Interviewer: The target is mannan-binding lectin from Aliamphritea, possibly just one domain of it: MSSYKVSLPAGPIWNQADAEKKAPMIAAAHQGVWTGVWNTVVEGKMSVVEVELSGNQQGENELVTTVPAGPLWSDDEAQEIGPVLAASYGAEFTGRWESVVQGEMSIIEIRYVF

The starting design is a minibinder: DEIERLLEQLREILRLAGVSEEKRREIFENIEKVIKYYSYYYVIIILENIIAIYLFIIELKNQ

This is the structural model for those sequences.
């Protein structure tokens, strides 16, 4: 099965030990595997972790996957930004979301029909 | 700037993926909202992820 790599925002990561704790959580929330690569984009505020994804292909012309949405604090906020973010990907927001790192990073589920 | 470069790259990749002009217009309209909502660095990450997903979709279509 083919795969692709993305850099996923994880919020602040302070050191290698912190990365080892947070990156597998971020990868698992996206149904992917952390490659072991991470780096800080804005010191003390934002780091990214590299994750390998394959998506969840639902038949020949449909792909369901998750994407990072930044911190989401409520379902109301998720239902407000989710459709906009999904449409930016050319997809539909499924309505499902969750916080991966509380107060720092949430994900939304999107569906492609191609 | 970096966002503009990524937007140009995305426009070409969407065309290569066979995304209709109407759908491309919708995508960029929503990207404008994303740019206003998120920080500069997060917008870059989002755009890179969109590009990665469409490259994957192109690969799937070529199998």
């Amino acid at each position: 099965m083919s795969s692709y790599k993305v850099s996923l925002p994880a919020g602040p990561i302070w050191n290698q030990a912190d990365a080892e704790k947070k990156a597998p959580m971020i990868a698992a929330a996206h149904q992917g595997v952390w490659t072991g690569v991470w780096n800080t984009v804005v010191e003390g505020k934002m780091s990214v972790v590299e994750v390998e994804l394959s998506g969840n292909q639902q038949g020949e012309n449909e792909l369901v996957t998750t994407v990072p949405a930044g911190p989401l604090w409520s379902d109301d906020e998720a239902q407000e930004i989710g459709p906009v973010l999904a449409a930016s990907y050319g997809a539909e927001f499924t309505g499902r979301w969750e916080s991966v790192v509380q107060g720092e990073m949430s994900i939304i589920e999107i569906r492609y029909v191609f | 700037d970096e966002i503009e470069r990524l937007l140009e790259q995305l426009r070409e990749i969407l065309r290569l993926a066979g995304v209709s002009e109407e759908k491309r217009r919708e995508i960029f309209e929503n990207i404008e909202k994303v740019i206003k909502y998120y920080s500069y660095y997060y917008v870059i990450i989002i755009l890179e992820n969109i590009i990665a997903i469409y490259l994957f979709i192109i690969e799937l279509k070529n199998q």

Designer: Every structure and binding outcome here is computed from a model of the interface, not measured.

Interviewer: True or false: with Asn30 to Asp and Lys61 to Glu, the binder is predicted to bind less well than the starting design.

Designer: True, predicted binding is weaker. Binder Asn30 originally sits against target Ala87 and Ser88, and Lys61 against target Phe114. Both substitutions add negative charge, which may be unwelcome, but the mutant's placement is too uncertain to tell.

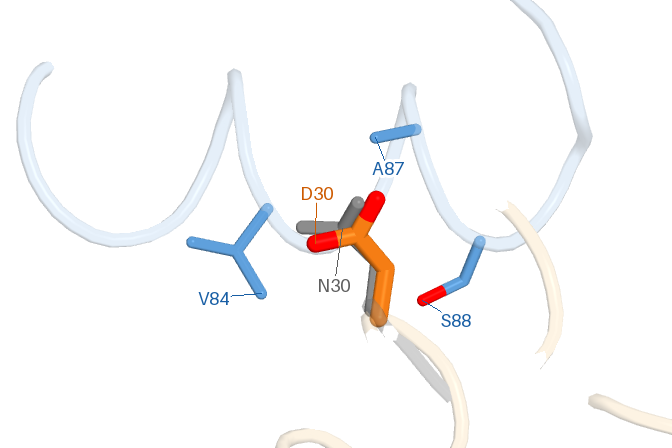
Asn30 to Asp near target Val84, Ala87 and Ser88, with the old side chain gray, the new one orange and target residues blue. Only one of the repeated predictions is pictured each time, with dashes for its possible hydrogen bonds; the discussion ignores those that don't recur across predictions.

Interviewer: Should Ile50 to Trp with Phe56 to Leu go into affinity maturation?

Designer: No, the pair seems to undermine predicted binding severely. Binder Ile50 fits against target Ser88 and Tyr89, while Phe56 covers target Ser2 through Tyr4 and Leu63. Tryptophan may be too bulky and leucine too small, though this mutant also lacks a reliable pose.

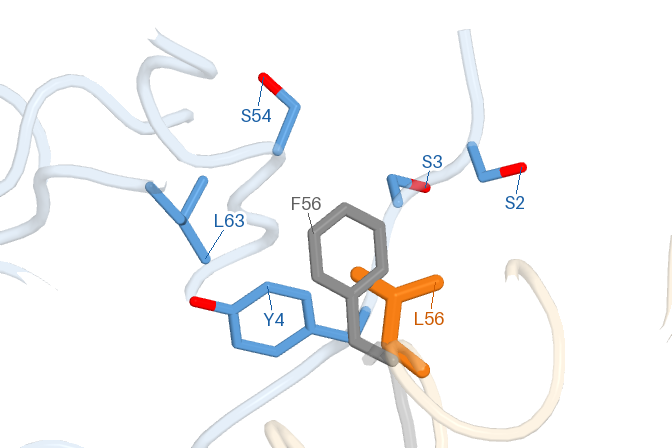
Phe56 to Leu, overlaid on the earlier design's pose, near target Ser2, Tyr4 and Leu63.

Interviewer: Would the Asn49 to His mutant be expected to bind better or worse?

Designer: Far better in the prediction, so it becomes the current lead. On the binder's third helix, Asn49 touches target Val6 and Tyr89 and hydrogen-bonds to the Ser7 backbone. Histidine trades that bond for one to Tyr89 and also reaches target Leu8 and Val67. Its ring probably fills this largely hydrophobic site better while still offering a polar partner.

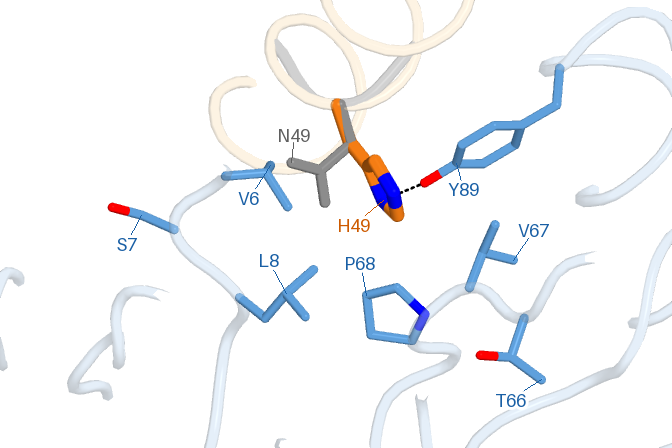
Asn49 to His among target Val6, Ser7, Leu8, Val67 and Tyr89.

Interviewer: Is predicted binding preserved with Glu48 to Lys and His49 to Asn?

Designer: No, it is computed to fall sharply. Binder position 48 has no lasting target contact either way. Asn49 recovers the bond to target Ser7 but gives up Leu8, Val67 and the bond to Tyr89, making the reversal the likely cause.

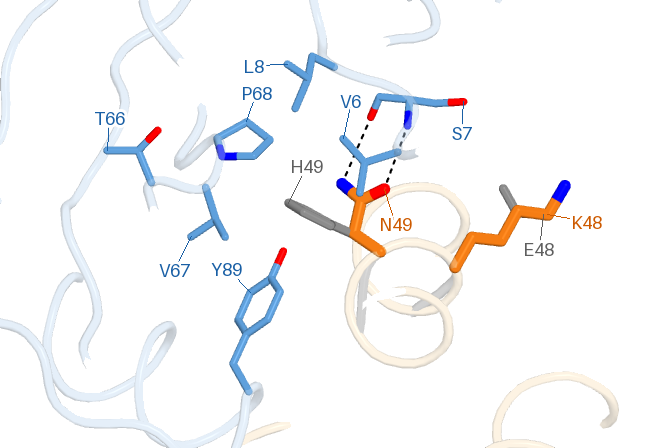
His49 to Asn, accompanied by Glu48 to Lys, with target Ser7, Leu8, Val67 and Tyr89.

Interviewer: Are Tyr42 to Met and Leu60 to Ile tolerated without loss of predicted affinity?

Designer: Yes, predicted affinity even improves, and both enter the current lead. Binder Tyr42 hydrogen-bonds to the target backbone from Pro68 to Gly70. Methionine forfeits those bonds but nestles against target Pro9, Pro68 and Ala69, and binder Ile46 and Ile50 regain contact with target Leu85 and Ser88. A flexible side chain may let the helix settle. Position 60 goes from grazing target Gln57 to no consistent contact, but its share cannot be separated here.

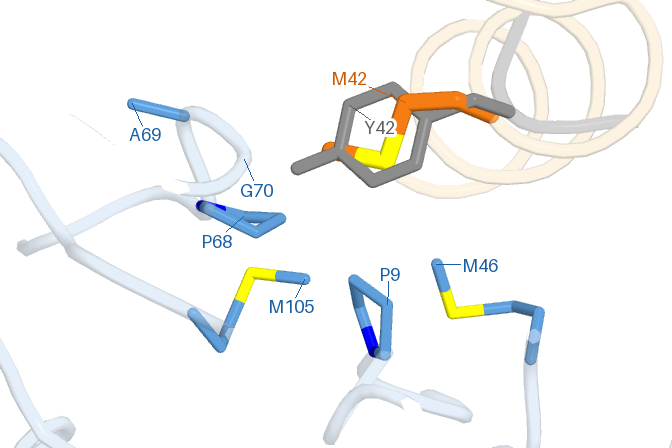
Tyr42 to Met beside target Pro9, Pro68, Ala69 and Gly70.

Interviewer: True or false: with Glu48 to Lys and Ile53 to Leu, modelled binding falls below that of the current lead.

Designer: False, it is predicted to bind better, and both substitutions are carried forward. The contacts don't explain the gain. Binder Lys48 stays clear of the target, and Leu53 only brushes target Tyr4, Leu63 and Tyr89, where isoleucine rests firmly on both tyrosines.

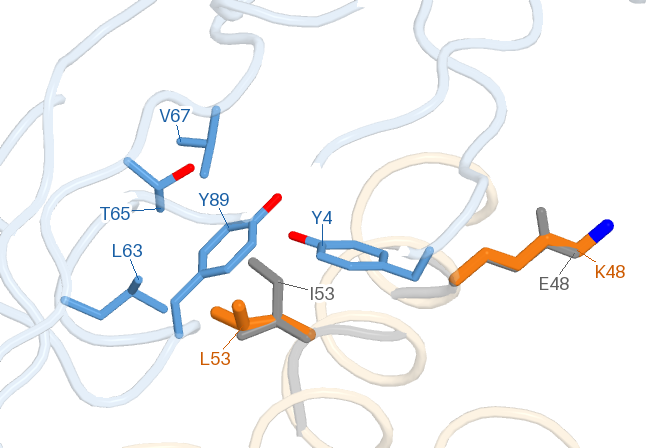
Ile53 to Leu, accompanied by Glu48 to Lys, near target Tyr4, Leu63 and Tyr89.

Interviewer: Should Ile60 to Leu go into the next round?

Designer: It's optional, since predicted binding seems unaffected, and the current lead keeps isoleucine. Either isomer now lies against target Phe114. That hints that Met42 matters more in the earlier pair, although the background differs.

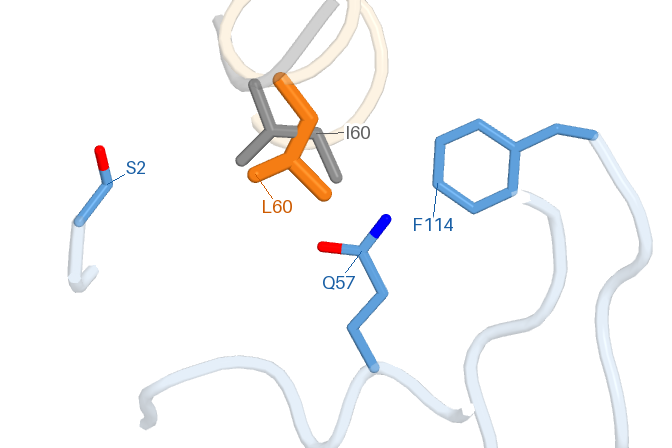
Ile60 to Leu near target Ser2, Gln57 and Phe114.

Interviewer: Would Asn30 to Met with Ile45 to Met be predicted to bind better or worse?

Designer: Much worse than the current lead, by the prediction. Binder Met30 keeps asparagine's contacts and adds target Val84, and Met45 still meets target Pro9 and Val48. Binder Ile31 loses its backbone bond to target Ser88, but that hardly explains so large a drop.

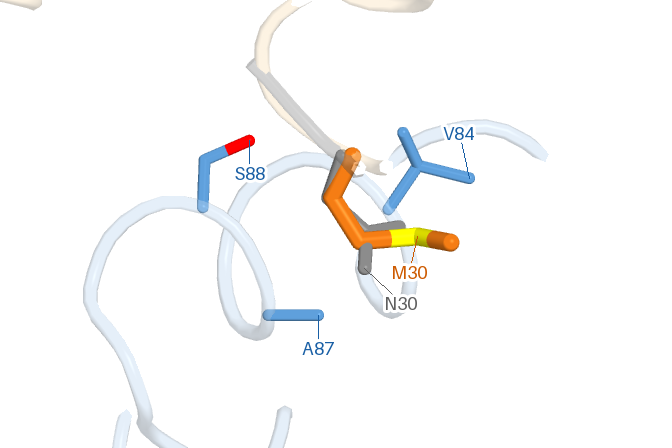
Asn30 to Met beside target Val84, Ala87 and Ser88.

Interviewer: Is modelled binding preserved with Tyr54 to Lys?

Designer: No, it is predicted to be greatly reduced. Binder Tyr54 lies against target Tyr89 and Tyr112 and hydrogen-bonds to the Tyr89 backbone. Lysine merely skims Tyr89. This aromatic patch probably needs nonpolar cover, which a charged side chain supplies poorly.

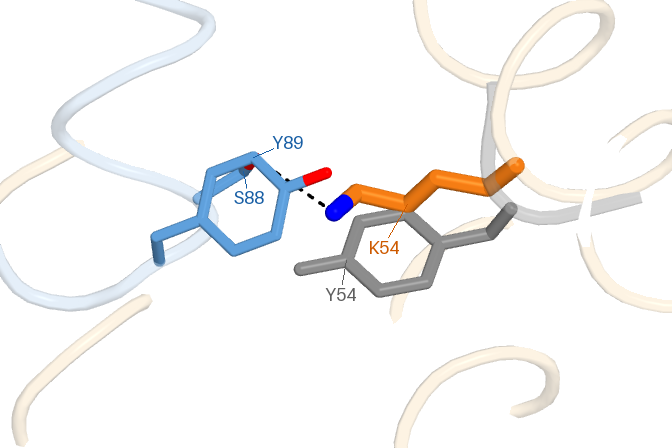
Tyr54 to Lys near target Ser88 and Tyr89, with the old binder overlaid on the new pose.

Interviewer: Is Lys23 to Gln tolerated in the predictions?

Designer: Yes, with computed affinity about unchanged, so the current lead stands. On the binder's second helix, both residues only graze target Gly90, and the charge appears dispensable.

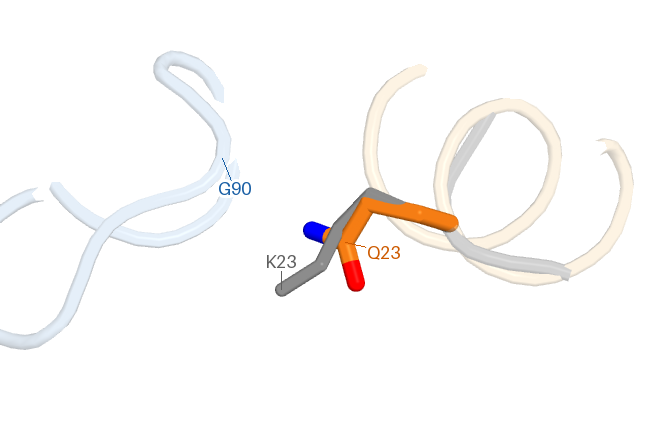
Lys23 to Gln near target Gly90.

Interviewer: True or false: His49 to Asn with Ile60 to Leu is predicted to bind less well than the current lead.

Designer: True, predicted binding is far weaker. Binder Asn49 touches only target Tyr89, losing Val6, Leu8 and Val67, while Leu60 slips off target Phe114. Since Leu60 alone is neutral, losing histidine is the likely cause.

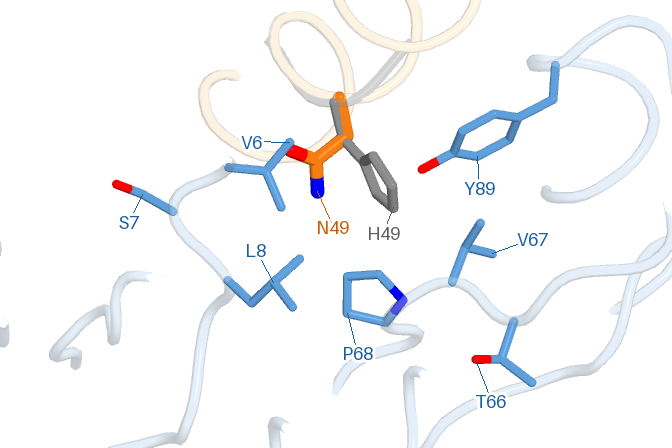
His49 to Asn among target Val6, Leu8, Val67 and Tyr89.

Interviewer: Should Ile50 to Met go into affinity maturation?

Designer: It's optional, as predicted binding holds level, and it isn't adopted. Like isoleucine, binder Met50 rests on target Ser88 and Tyr89, so a flexible hydrophobic chain seems to fit. The backbone bonds from binder Asn30 and Ile31 to target Ser88 vanish at no apparent cost.

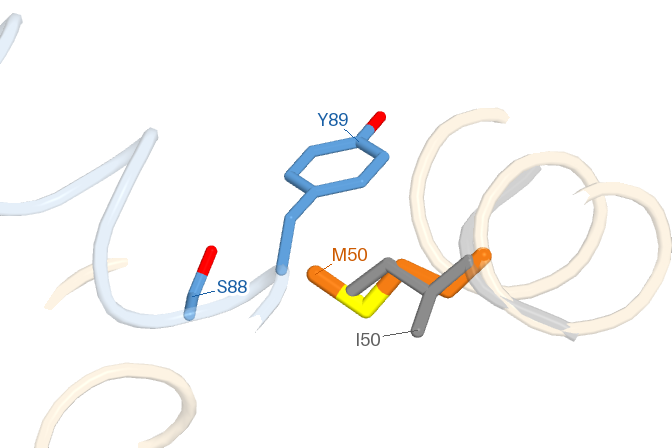
Ile50 to Met against target Ser88 and Tyr89.

Interviewer: Would Leu53 to Met with Tyr54 to Met be expected to bind better or worse?

Designer: Neither, the prediction is about the same, and the current lead stays. Binder Met54 keeps contact with target Tyr112 but loses Tyr89, hydrogen bond included. Met53 presses on both tyrosines more than leucine does and may compensate. Considering the lysine result, nonpolar cover seems to matter more than that bond.

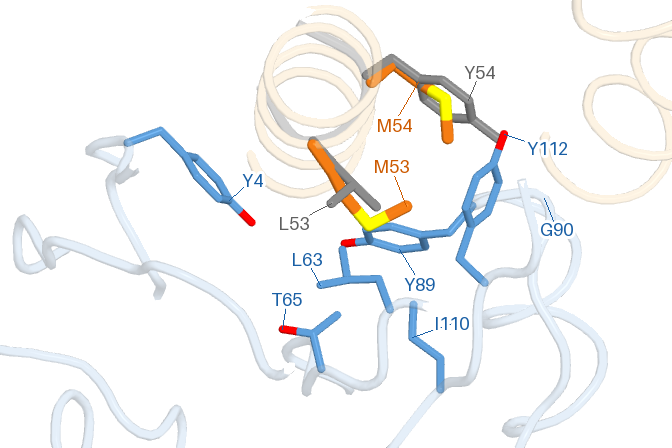
Leu53 to Met and Tyr54 to Met near target Tyr4, Tyr89 and Tyr112.

Interviewer: Is predicted binding preserved with Ile27 to Thr and Phe56 to Asn?

Designer: No, it drops steeply in the model. Binder Thr27 keeps target Ser88 but no longer reaches Gly90. Binder Asn56 hydrogen-bonds to target Ser2 and still touches Tyr4, but loses Ser3 and Ser54. Both swap a hydrophobic side chain for a smaller polar one, so either could be responsible.

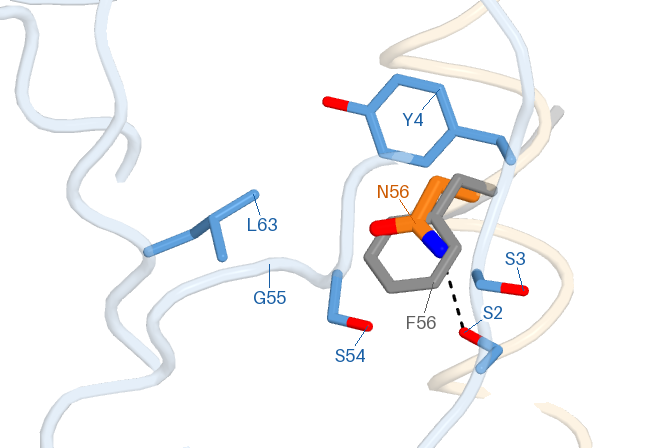
Phe56 to Asn near target Ser2, Ser3, Tyr4 and Ser54.

Interviewer: Are Lys23 to Arg and Ile31 to Lys tolerated in the predictions?

Designer: No, predicted affinity is lost, despite new hydrogen bonds. Binder Arg23 bonds to the backbone of target Gly90 and Val113, and Lys31 bonds to target Ser88. Meanwhile binder Ile27 leaves target Ser88 and Tyr38 leaves target Ile81. Confining a charge where isoleucine sits may cost more than the bonds return, but neither substitution is isolated.

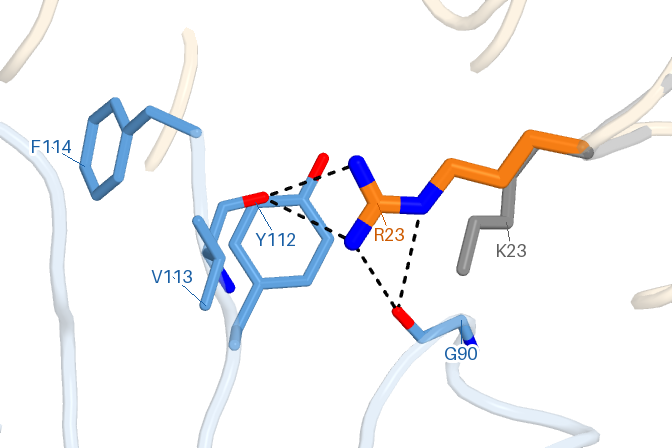
Lys23 to Arg near target Gly90, Tyr112 and Val113.

Interviewer: True or false: with Met42 to Trp and Ile50 to Trp, modelled binding falls below that of the current lead.

Designer: True, it is predicted to bind much less well. Binder Trp42 leaves target Ala69 and spreads to Gly70, Pro71 and Met105, while Trp50 stays on target Tyr89 and bonds to the Ser88 backbone. Binder Ile45 loses target Val48, so the bulky rings may shift the helix. Both mutants containing Trp50 fare badly, though each carries another change.

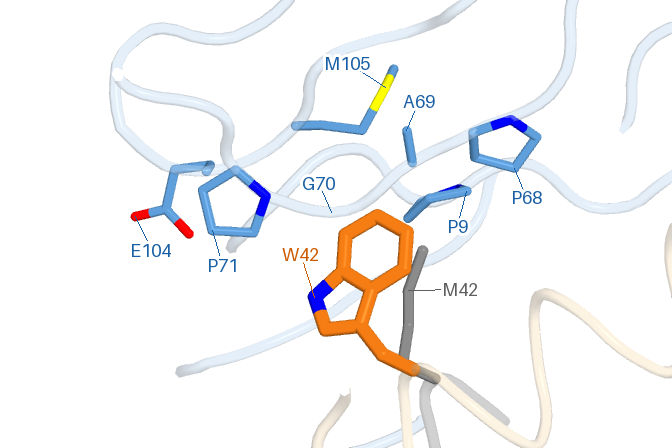
Met42 to Trp among target Pro9, Pro68, Gly70, Pro71 and Met105.

Interviewer: Should Lys23 to Ile with Ile45 to Val go into the next round?

Designer: No, the pair seems to weaken predicted binding. Binder Ile23 loses a marginal touch on target Gly90. The shorter Val45 keeps target Pro9 but falls short of Val48, which looks like the likelier cost.

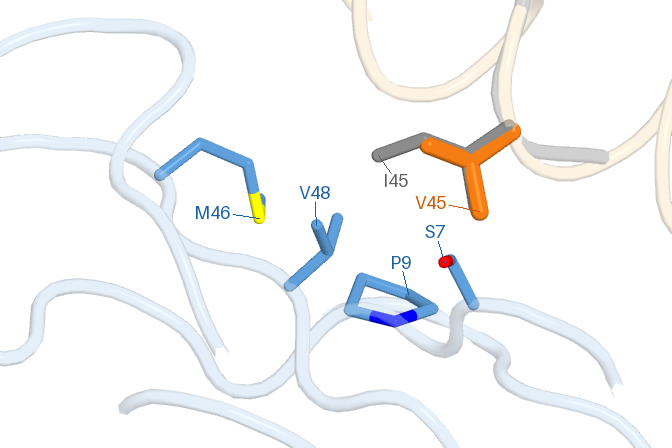
Ile45 to Val near target Pro9 and Val48.

Interviewer: Would the Tyr41 to Arg mutant be expected to bind better or worse?

Designer: Worse than the current lead, according to the model. Binder Tyr41 rests on target Val42, and arginine touches Val41 as well. Valine side chains offer its charge no partner, so they probably suit an aromatic ring better.

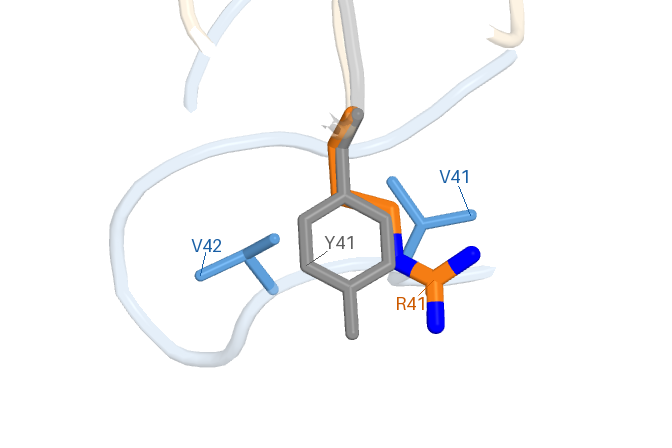
Tyr41 to Arg beside target Val41 and Val42.

Interviewer: Is predicted binding preserved with Lys23 to Leu and Ile46 to Gln?

Designer: Yes, essentially preserved in the model, and the current lead is unchanged. Binder Leu23 skims target Gly90 as lysine does. Binder Ile46 sits snugly on target Leu85 and Tyr89, whereas glutamine only brushes them and Pro68. The contacts don't show why this looser fit costs so little.

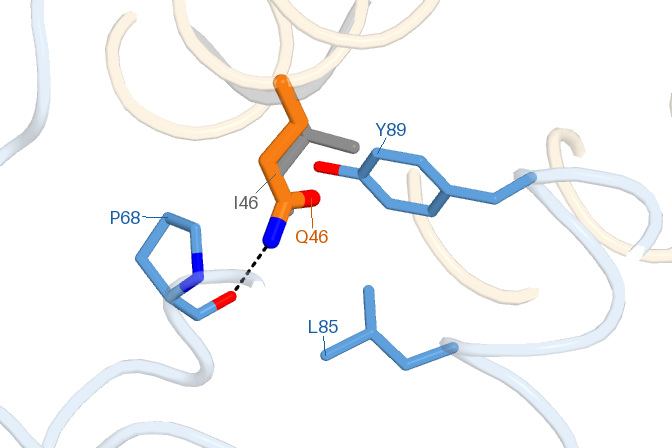
Ile46 to Gln near target Pro68, Leu85 and Tyr89.

Interviewer: Which design comes out best overall?

Designer: The one carrying Tyr42 to Met, Glu48 to Lys, Asn49 to His, Ile53 to Leu and Leu60 to Ile. It has a confidently modelled interface and is predicted to bind far better than the start.

Its sequence is: DEIERLLEQLREILRLAGVSEEKRREIFENIEKVIKYYSYYMVIIILKHIIALYLFIIEIKNQ

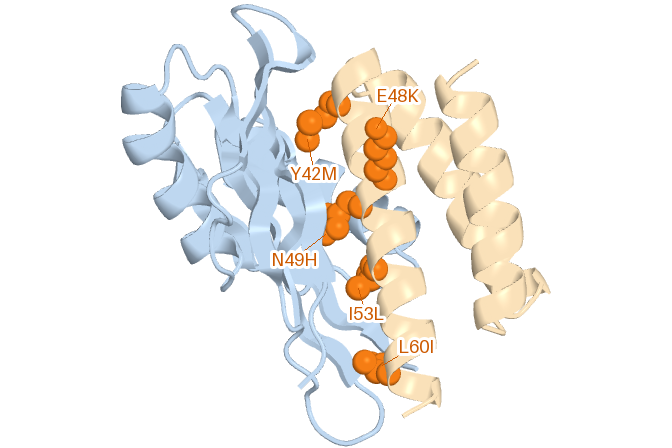
The whole final complex, with the target pale blue, the binder pale orange and the side chains that differ from the start as orange spheres.

Interviewer: What does this target want from a binder?

Designer: The predictions most clearly favor histidine at binder position 49, filling the site between target Val6, Leu8 and Val67 and hydrogen-bonding to Tyr89. Around it they favor nonpolar cover of the target's tyrosines: isoleucine or methionine at 50, tyrosine at 54 or methionines at both 53 and 54, and probably phenylalanine at 56.

Near the start of that helix, they favor Tyr41 against target Val42 and, on evidence from paired substitutions, Met42 and Ile45 beside target Pro9. Ile27, Asn30 and Ile31 around target Ser88 look worth keeping, though none is changed alone. Binder positions 23, 46 and 60 allow some variation.

The predictions disfavor asparagine at 49, lysine at 54 and arginine at 41, and less certainly tryptophan at 50 or smaller residues at 45 and 56. Extra hydrogen bonds or contacts alone do not improve predicted binding, and side chains that match the size and polarity of their site seem to do best.